Client: The target is a probable lipoprotein from Tenacibaculum, possibly a single domain: MKLLKSFILFVAFATLASCGGDDDAPVFELTTENFAGTYAVTKLRGTNKTSTTASGQTVDISTESYEGDTFQVDLVLSANGSFTYSGEYREVAVTKLNNGSAPVQETSIETENSSGTYTLDSLNRRVTFTDTNIGVINGIFEITSFSANTLVLSKEAEATDNQITTTEEITITFERQ

The starting minibinder is: MSKRQLFRRLLSEGIPVVKVYEDGDKYIIYVFKNNKLYQITVDASDDDETIFEKVKEYVKKLP

A model of the two together, with the target as the first chain:
Amino acid sequence: MKLLKSFILFVAFATLASCGGDDDAPVFELTTENFAGTYAVTKLRGTNKTSTTASGQTVDISTESYEGDTFQVDLVLSANGSFTYSGEYREVAVTKLNNGSAPVQETSIETENSSGTYTLDSLNRRVTFTDTNIGVINGIFEITSFSANTLVLSKEAEATDNQITTTEEITITFERQ
Amino acid sequence: MSKRQLFRRLLSEGIPVVKVYEDGDKYIIYVFKNNKLYQITVDASDDDETIFEKVKEYVKKLP
Repeated sequence: MKLLKSFILFVAFATLASCGGDDDAPVFELTTENFAGTYAVTKLRGTNKTSTTASGQTVDISTESYEGDTFQVDLVLSANGSFTYSGEYREVAVTKLNNGSAPVQETSIETENSSGTYTLDSLNRRVTFTDTNIGVINGIFEITSFSANTLVLSKEAEATDNQITTTEEITITFERQ
Repeated sequence: MSKRQLFRRLLSEGIPVVKVYEDGDKYIIYVFKNNKLYQITVDASDDDETIFEKVKEYVKKLP
């Protein structure tokens, strides 16, 4: 019997040369512990569009863009999964209605008084808010930036009800306190 | 309650609201129903639930 004719030993090199250099520099990680804290709003902008479908055609009803300034608004994220969003800011909005009117600019003081719960999805860089008052901090936001100093939340949402389609885009920038 | 909160709440309850303005002590609310744009005016000094119910009642009565 020929027992040892074809034993070929392959030695596999496991190279550990990945993740060299500055790629190992510490980043303020998106964890529940790091995410919790008090944040002040520093920038807020958004758009709202409403449209309807009539006879198979989509017709724009209104378009609005807005931007905040003069913020006195805090987002408090508790480690237990609760939040508050409260304060006031000045807002400038431009609205165009599809009724023959010219665009209208308005300035207002917006007041926030919201609370509820949040769920962080660190892997997908998302946070879901459930606001008892269904305010601006409600639903699924993308975490588009997160560092020791800064949080940026973005939402793009579309909903259709009673043949009215509403599209909302909002971006909110926070600074950690 | 802010005009933004009123807008979002009306949407969440199925009201076909397209814009809320704040004008002094009033909210001016535009709703779109049956290919027409309607204007509703409510007193902003009313409590939030009263404002919501007034808008809801008005919209039900629209043609």

Consultant: Every structure and binding outcome here is a computer prediction, not a measurement.

Client: What does K3→T do to the binder?

Consultant: The predicted effect is strongly negative. K3, in the first helix, forms salt bridges with the target's E91 and E106, and with threonine the binder cannot be placed reliably. A short, neutral side chain probably cannot serve this acidic patch.

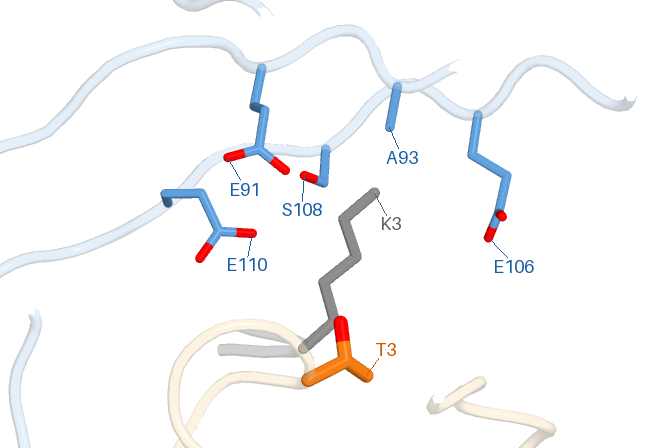
K3→T near the target's E91, E106 and E110, with the old side chain gray, the new one orange and target residues blue. Each close-up shows one of several predicted models, with close polar atoms joined by dashes; some don't hold up in repeat predictions, and the text doesn't count them.

Client: And K3→R/R4→K?

Consultant: That is a much poorer predicted binder, with no dependable placement. The original R4 pairs with the target's E64 and E91 and lies against Y66. Both positions stay positive, so side-chain shape seems to matter too, though either swap could be responsible.

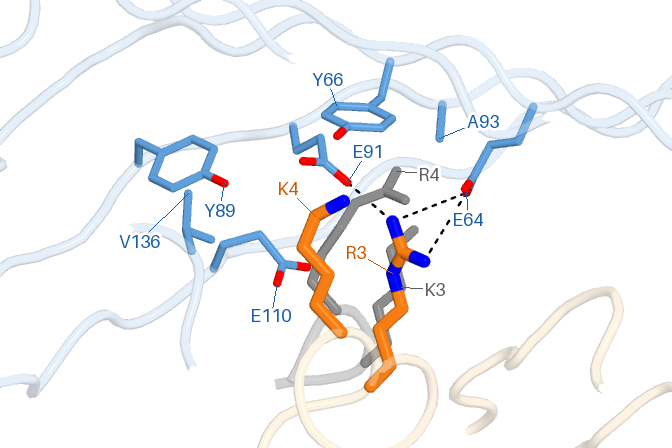
K3→R/R4→K beside the target's E64, Y66, E91 and E110.

Client: What about V17→S?

Consultant: The predicted effect is negative. This loop valine only grazes the target's T50, and serine makes no lasting contact. So small a loss hardly explains the result.

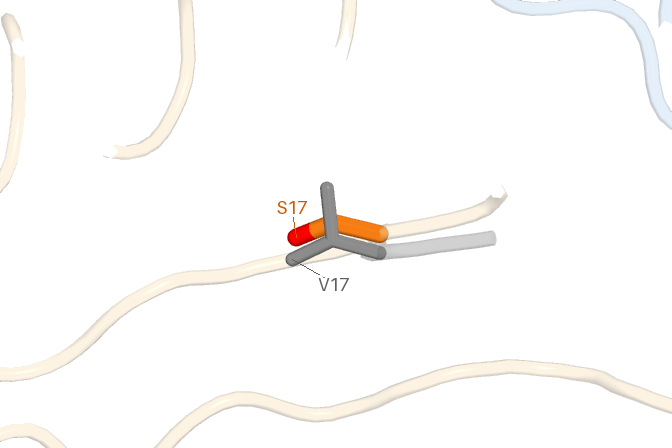
V17→S, with no target residue close enough to draw.

Client: How does R4→L/Y30→F fare?

Consultant: It is a far poorer predicted binder, and its position becomes uncertain. Leucine cannot replace R4's salt bridges, while phenylalanine keeps the ring that Y30, in the second strand, rests on the target's L97. I suspect the lost charge, but the swaps are not separated.

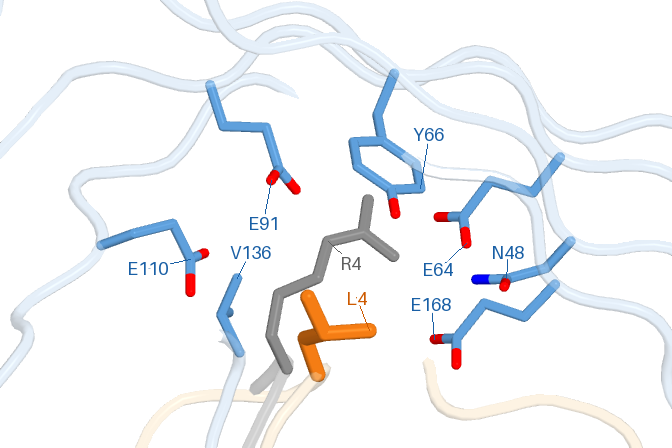
R4→L near the target's E64, Y66 and E91.

Client: And S12→A/P16→D?

Consultant: Predicted binding is essentially unchanged. Position 12 loses a faint touch on the target's I134. In the loop, D16 settles against the target's N162 and I164 and hydrogen-bonds to the backbone of Q163, without net benefit.

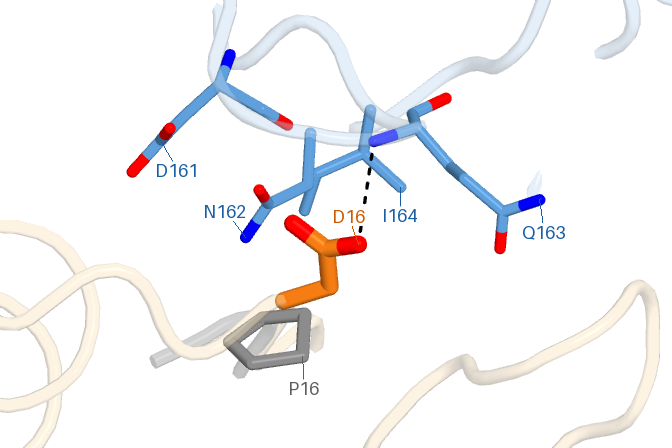
P16→D beside the target's N162, Q163 and I164.

Client: What happens with Y30→R?

Consultant: The effect on predicted binding is negative. Arginine only brushes the target's L97, and the binder's G14 and V18 lose backbone hydrogen bonds to the target's N162 and S62. Tyrosine's broad ring probably suits that leucine better.

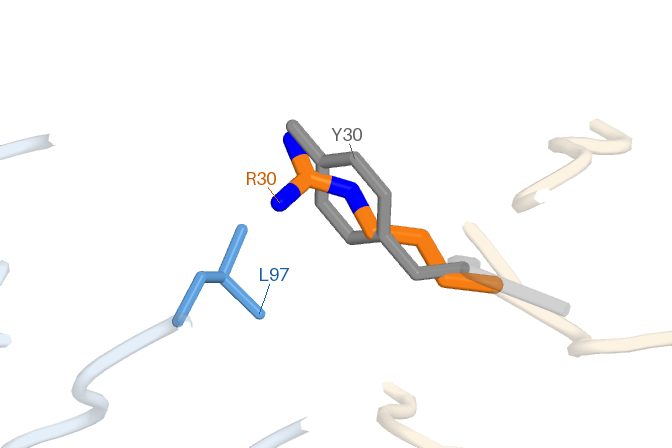
Y30→R with the target's L97.

Client: And Y30→H?

Consultant: This is also a poorer predicted binder. Histidine loses the target's L97, the binder shifts, and the same backbone bonds disappear despite new contacts from the first helix. A smaller, more polar ring appears to be no substitute.

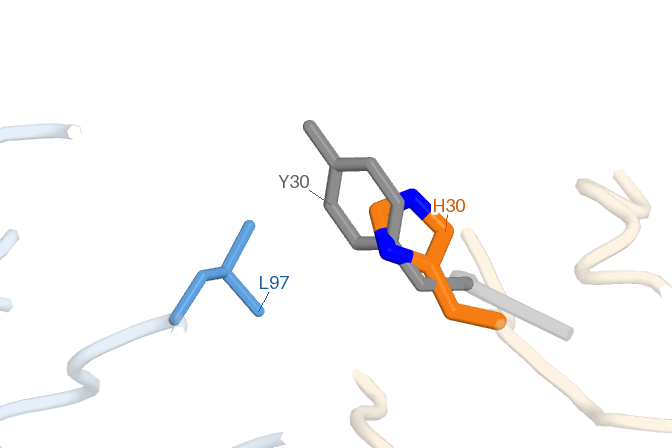
Y30→H with the target's L97.

Client: What about Y21→F/E22→L?

Consultant: This variant is a better predicted binder and becomes the reference. In the first strand, F21 keeps tyrosine's contacts with the target's V104 and E106 and adds T95 and L97. L22 has little contact, but removes a negative charge near the target's E106. Either closer packing or reduced repulsion could help.

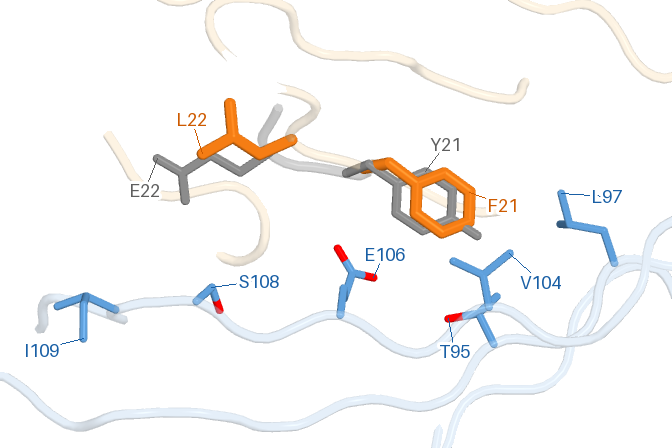
Y21→F/E22→L near the target's T95, L97, V104 and E106.

Client: How does R4→Q do on that reference?

Consultant: The predicted effect is sharply negative. The salt bridges to the target's E64 and E91 vanish, and glutamine merely skims the pocket. As a lone swap, it suggests that polarity cannot replace arginine's charge and reach.

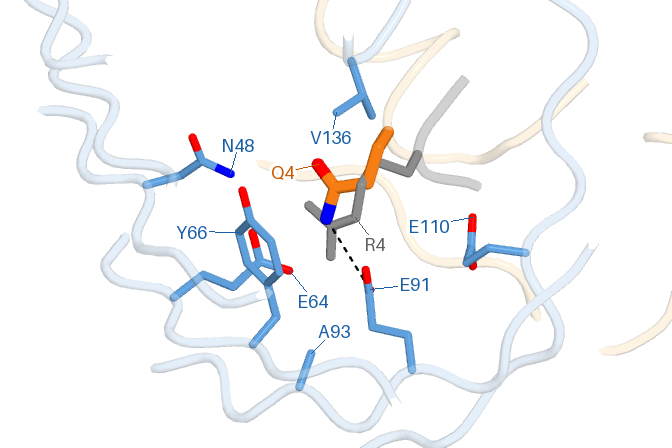
R4→Q among the target's E64, Y66, E91 and E110.

Client: And R4→Q/L37→I?

Consultant: Again we get a much poorer predicted binder, now without a trustworthy placement. L37, in the third strand, originally lies against the target's N99. R4→Q is already very costly alone, so we learn only that isoleucine does not rescue it.

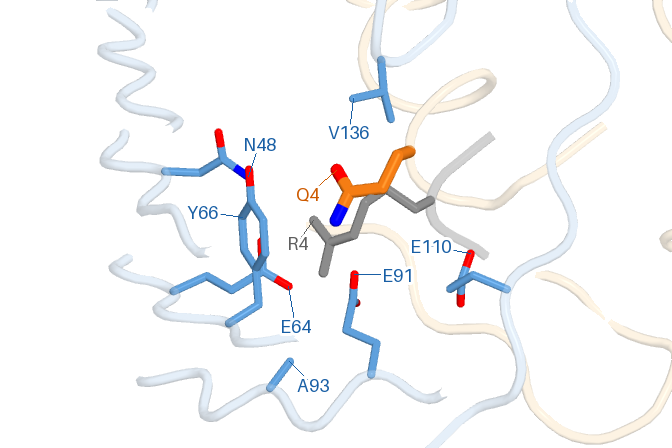
R4→Q near the target's E64, Y66 and E91.

Client: What does S2→N/R4→N give?

Consultant: A large negative effect is predicted. The binder's N2 loses serine's hydrogen bond to the target's E110. Its N4 bonds to E110 instead, but gives up the salt bridges to E64 and E91, probably a poor trade.

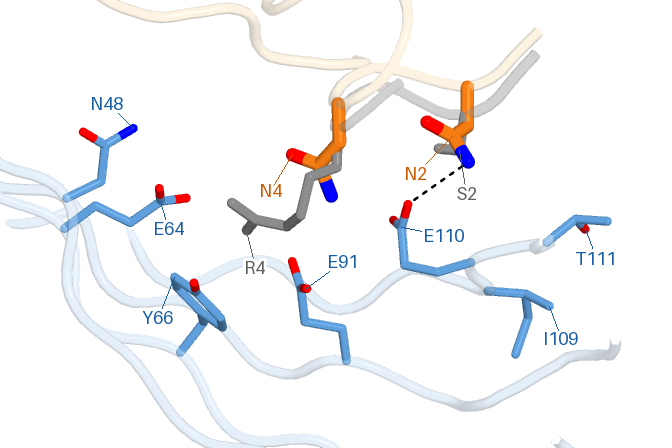
S2→N/R4→N near the target's E64, E91, E110 and T111.

Client: And V18→I/K19→A?

Consultant: The predicted effect is negative. In the first strand, I18 retains valine's contacts with the target's T50, I61 and S62. A19 loses lysine's salt bridges to the target's E64 and E106 and its hydrogen bond to T95. That is the likelier cause, though neither swap appears alone.

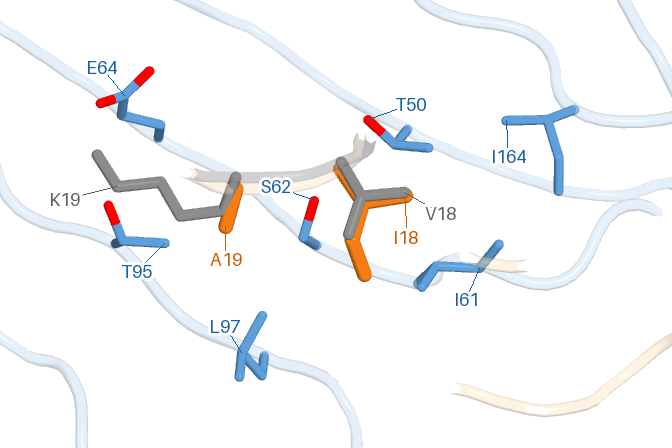
V18→I/K19→A near the target's T50, I61, S62, E64 and T95.

Client: What about S12→E/E49→R?

Consultant: It is a far better predicted binder and takes over as the reference. Neither old residue holds a stable contact. Now E12, in the first helix, forms a salt bridge with the target's K155, while R49, in the second, just grazes I134. The binder shifts, and its K3 gains a salt bridge to the target's E110. Pairing with K155 is a plausible reason, but the credit belongs to both swaps together.

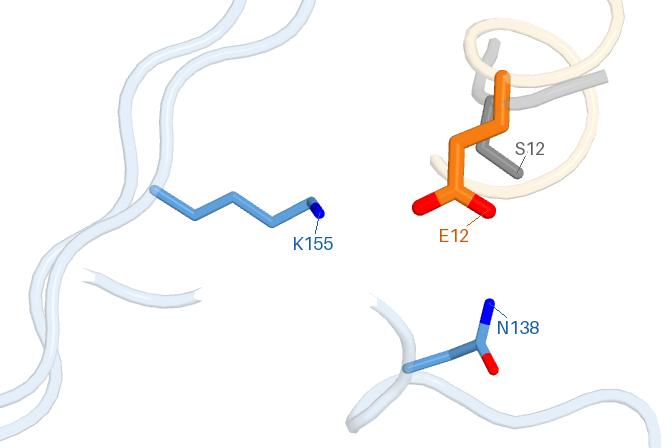
S12→E near the target's N138 and K155, with the old binder laid onto the new pose.

Client: How about F7→R/G14→Y?

Consultant: The predicted effect is heavily negative. F7, in the first helix, lies against the target's N48 and E168; arginine trades that for a hydrogen bond to T166. In the loop, Y14 makes only glancing contacts. The binder moves, and its K3 loses the bridge to the target's E110. Losing the ring or replacing a flexible glycine could each be at fault.

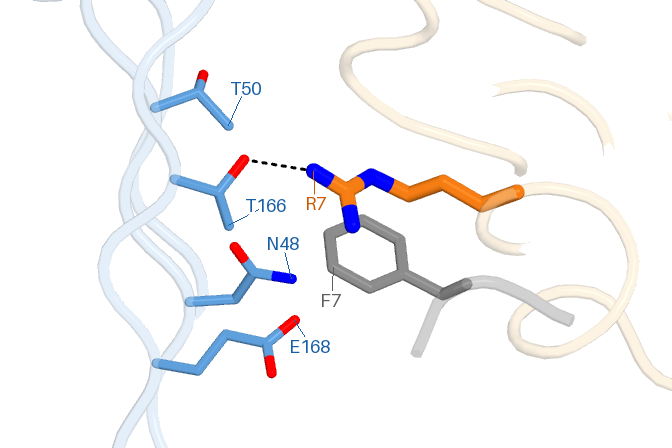
F7→R near the target's N48, T166 and E168.

Client: And Q5→A?

Consultant: The predicted effect is positive, making this the new reference. Glutamine touches the target's G135 and V136, and alanine keeps only G135. However, the binder's R9 gains a salt bridge with the target's D131, and the binder's D48 meets the target's I134. A small, helix-friendly residue may let the binder nestle closer to this loop.

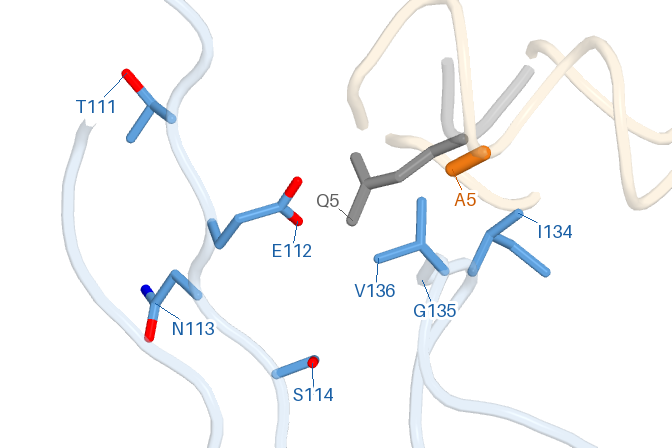
Q5→A beside the target's I134, G135 and V136.

Client: What does F52→R do?

Consultant: It makes a poorer predicted binder. F52, in the second helix, covers the target's I134, whereas arginine finds no stable partner. The binder's R9 also loses its hold on the target's G135 and N138. A hydrophobic contact here probably steadies the neighboring ones.

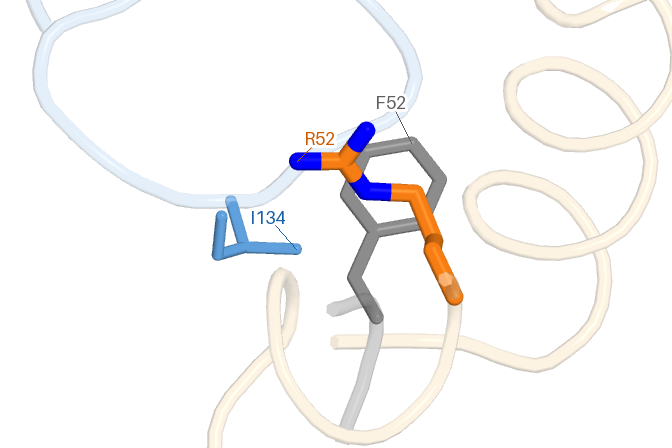
F52→R with the target's I134.

Client: And K3→H/L11→T?

Consultant: The predicted effect is strongly negative, with no reliable bound arrangement. Mostly neutral histidine is unlikely to keep K3's bridges to the target's E91 and E110. Threonine shrinks the side chain that L11, also in the first helix, lays across the target's A157, A159 and T166. Both may contribute.

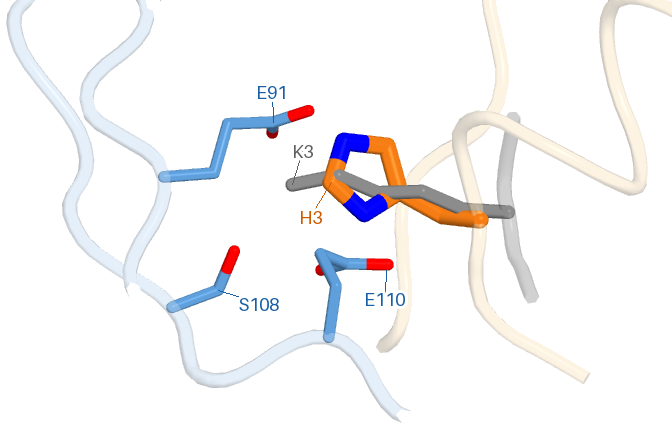
K3→H near the target's E91, S108 and E110, with the variant laid onto the earlier design's pose.

Client: What about F21→Y?

Consultant: The predicted effect is about neutral, so the reference stays. Either ring rests against the target's E106, and the hydroxyl seems unimportant in this pose.

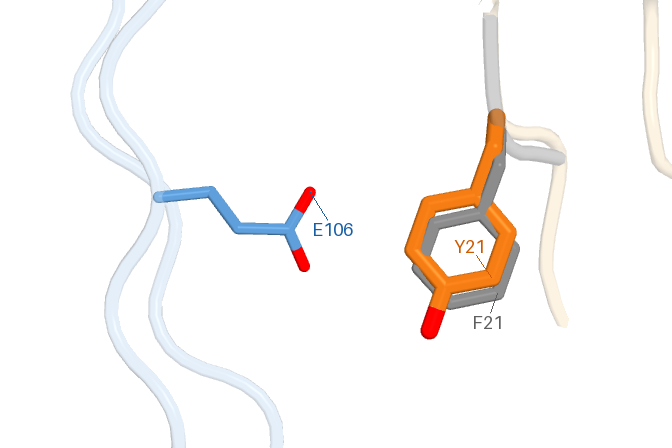
F21→Y with the target's E106.

Client: Which design is best overall?

Consultant: The one carrying Q5→A/S12→E/Y21→F/E22→L/E49→R, a far better predicted binder than the start, with a confidently modelled interface: MSKRALFRRLLEEGIPVVKVFLDGDKYIIYVFKNNKLYQITVDASDDDRTIFEKVKEYVKKLP

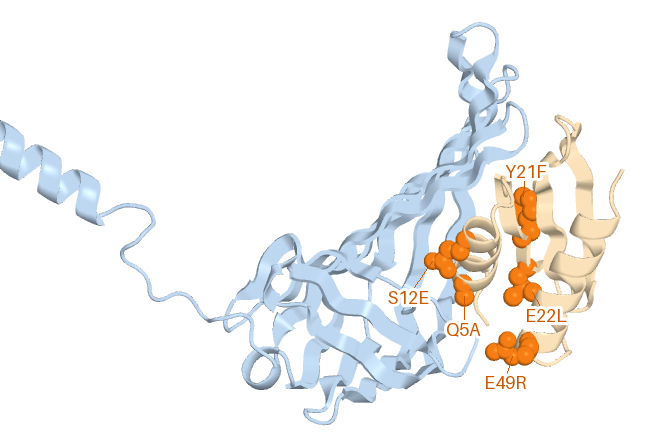
The final complex, with the target pale blue, the binder pale orange and side chains that differ from the start as orange spheres.

Client: So what does this target want from a binder?

Consultant: Above all, the predictions favor binder K3 and R4 facing the target's acidic patch of E64, E91 and E110, probably supported by binder K19. The binder's R8 and R9 pair with the target's E168 and D131, though no variant tests them.

They also favor a small residue at binder position 5, a hydrophobic ring at 52 against the target's I134, and keeping V17 and Y30. Position 21 accepts phenylalanine or tyrosine. With less certainty, because these swaps come in pairs, they favor glutamate at 12 opposite the target's K155, and keeping the binder's F7 and L11 for packing.

Avoid neutralizing binder positions 3 or 4, exchanging their lysine and arginine, or replacing the rings at 30 and 52 with more polar side chains.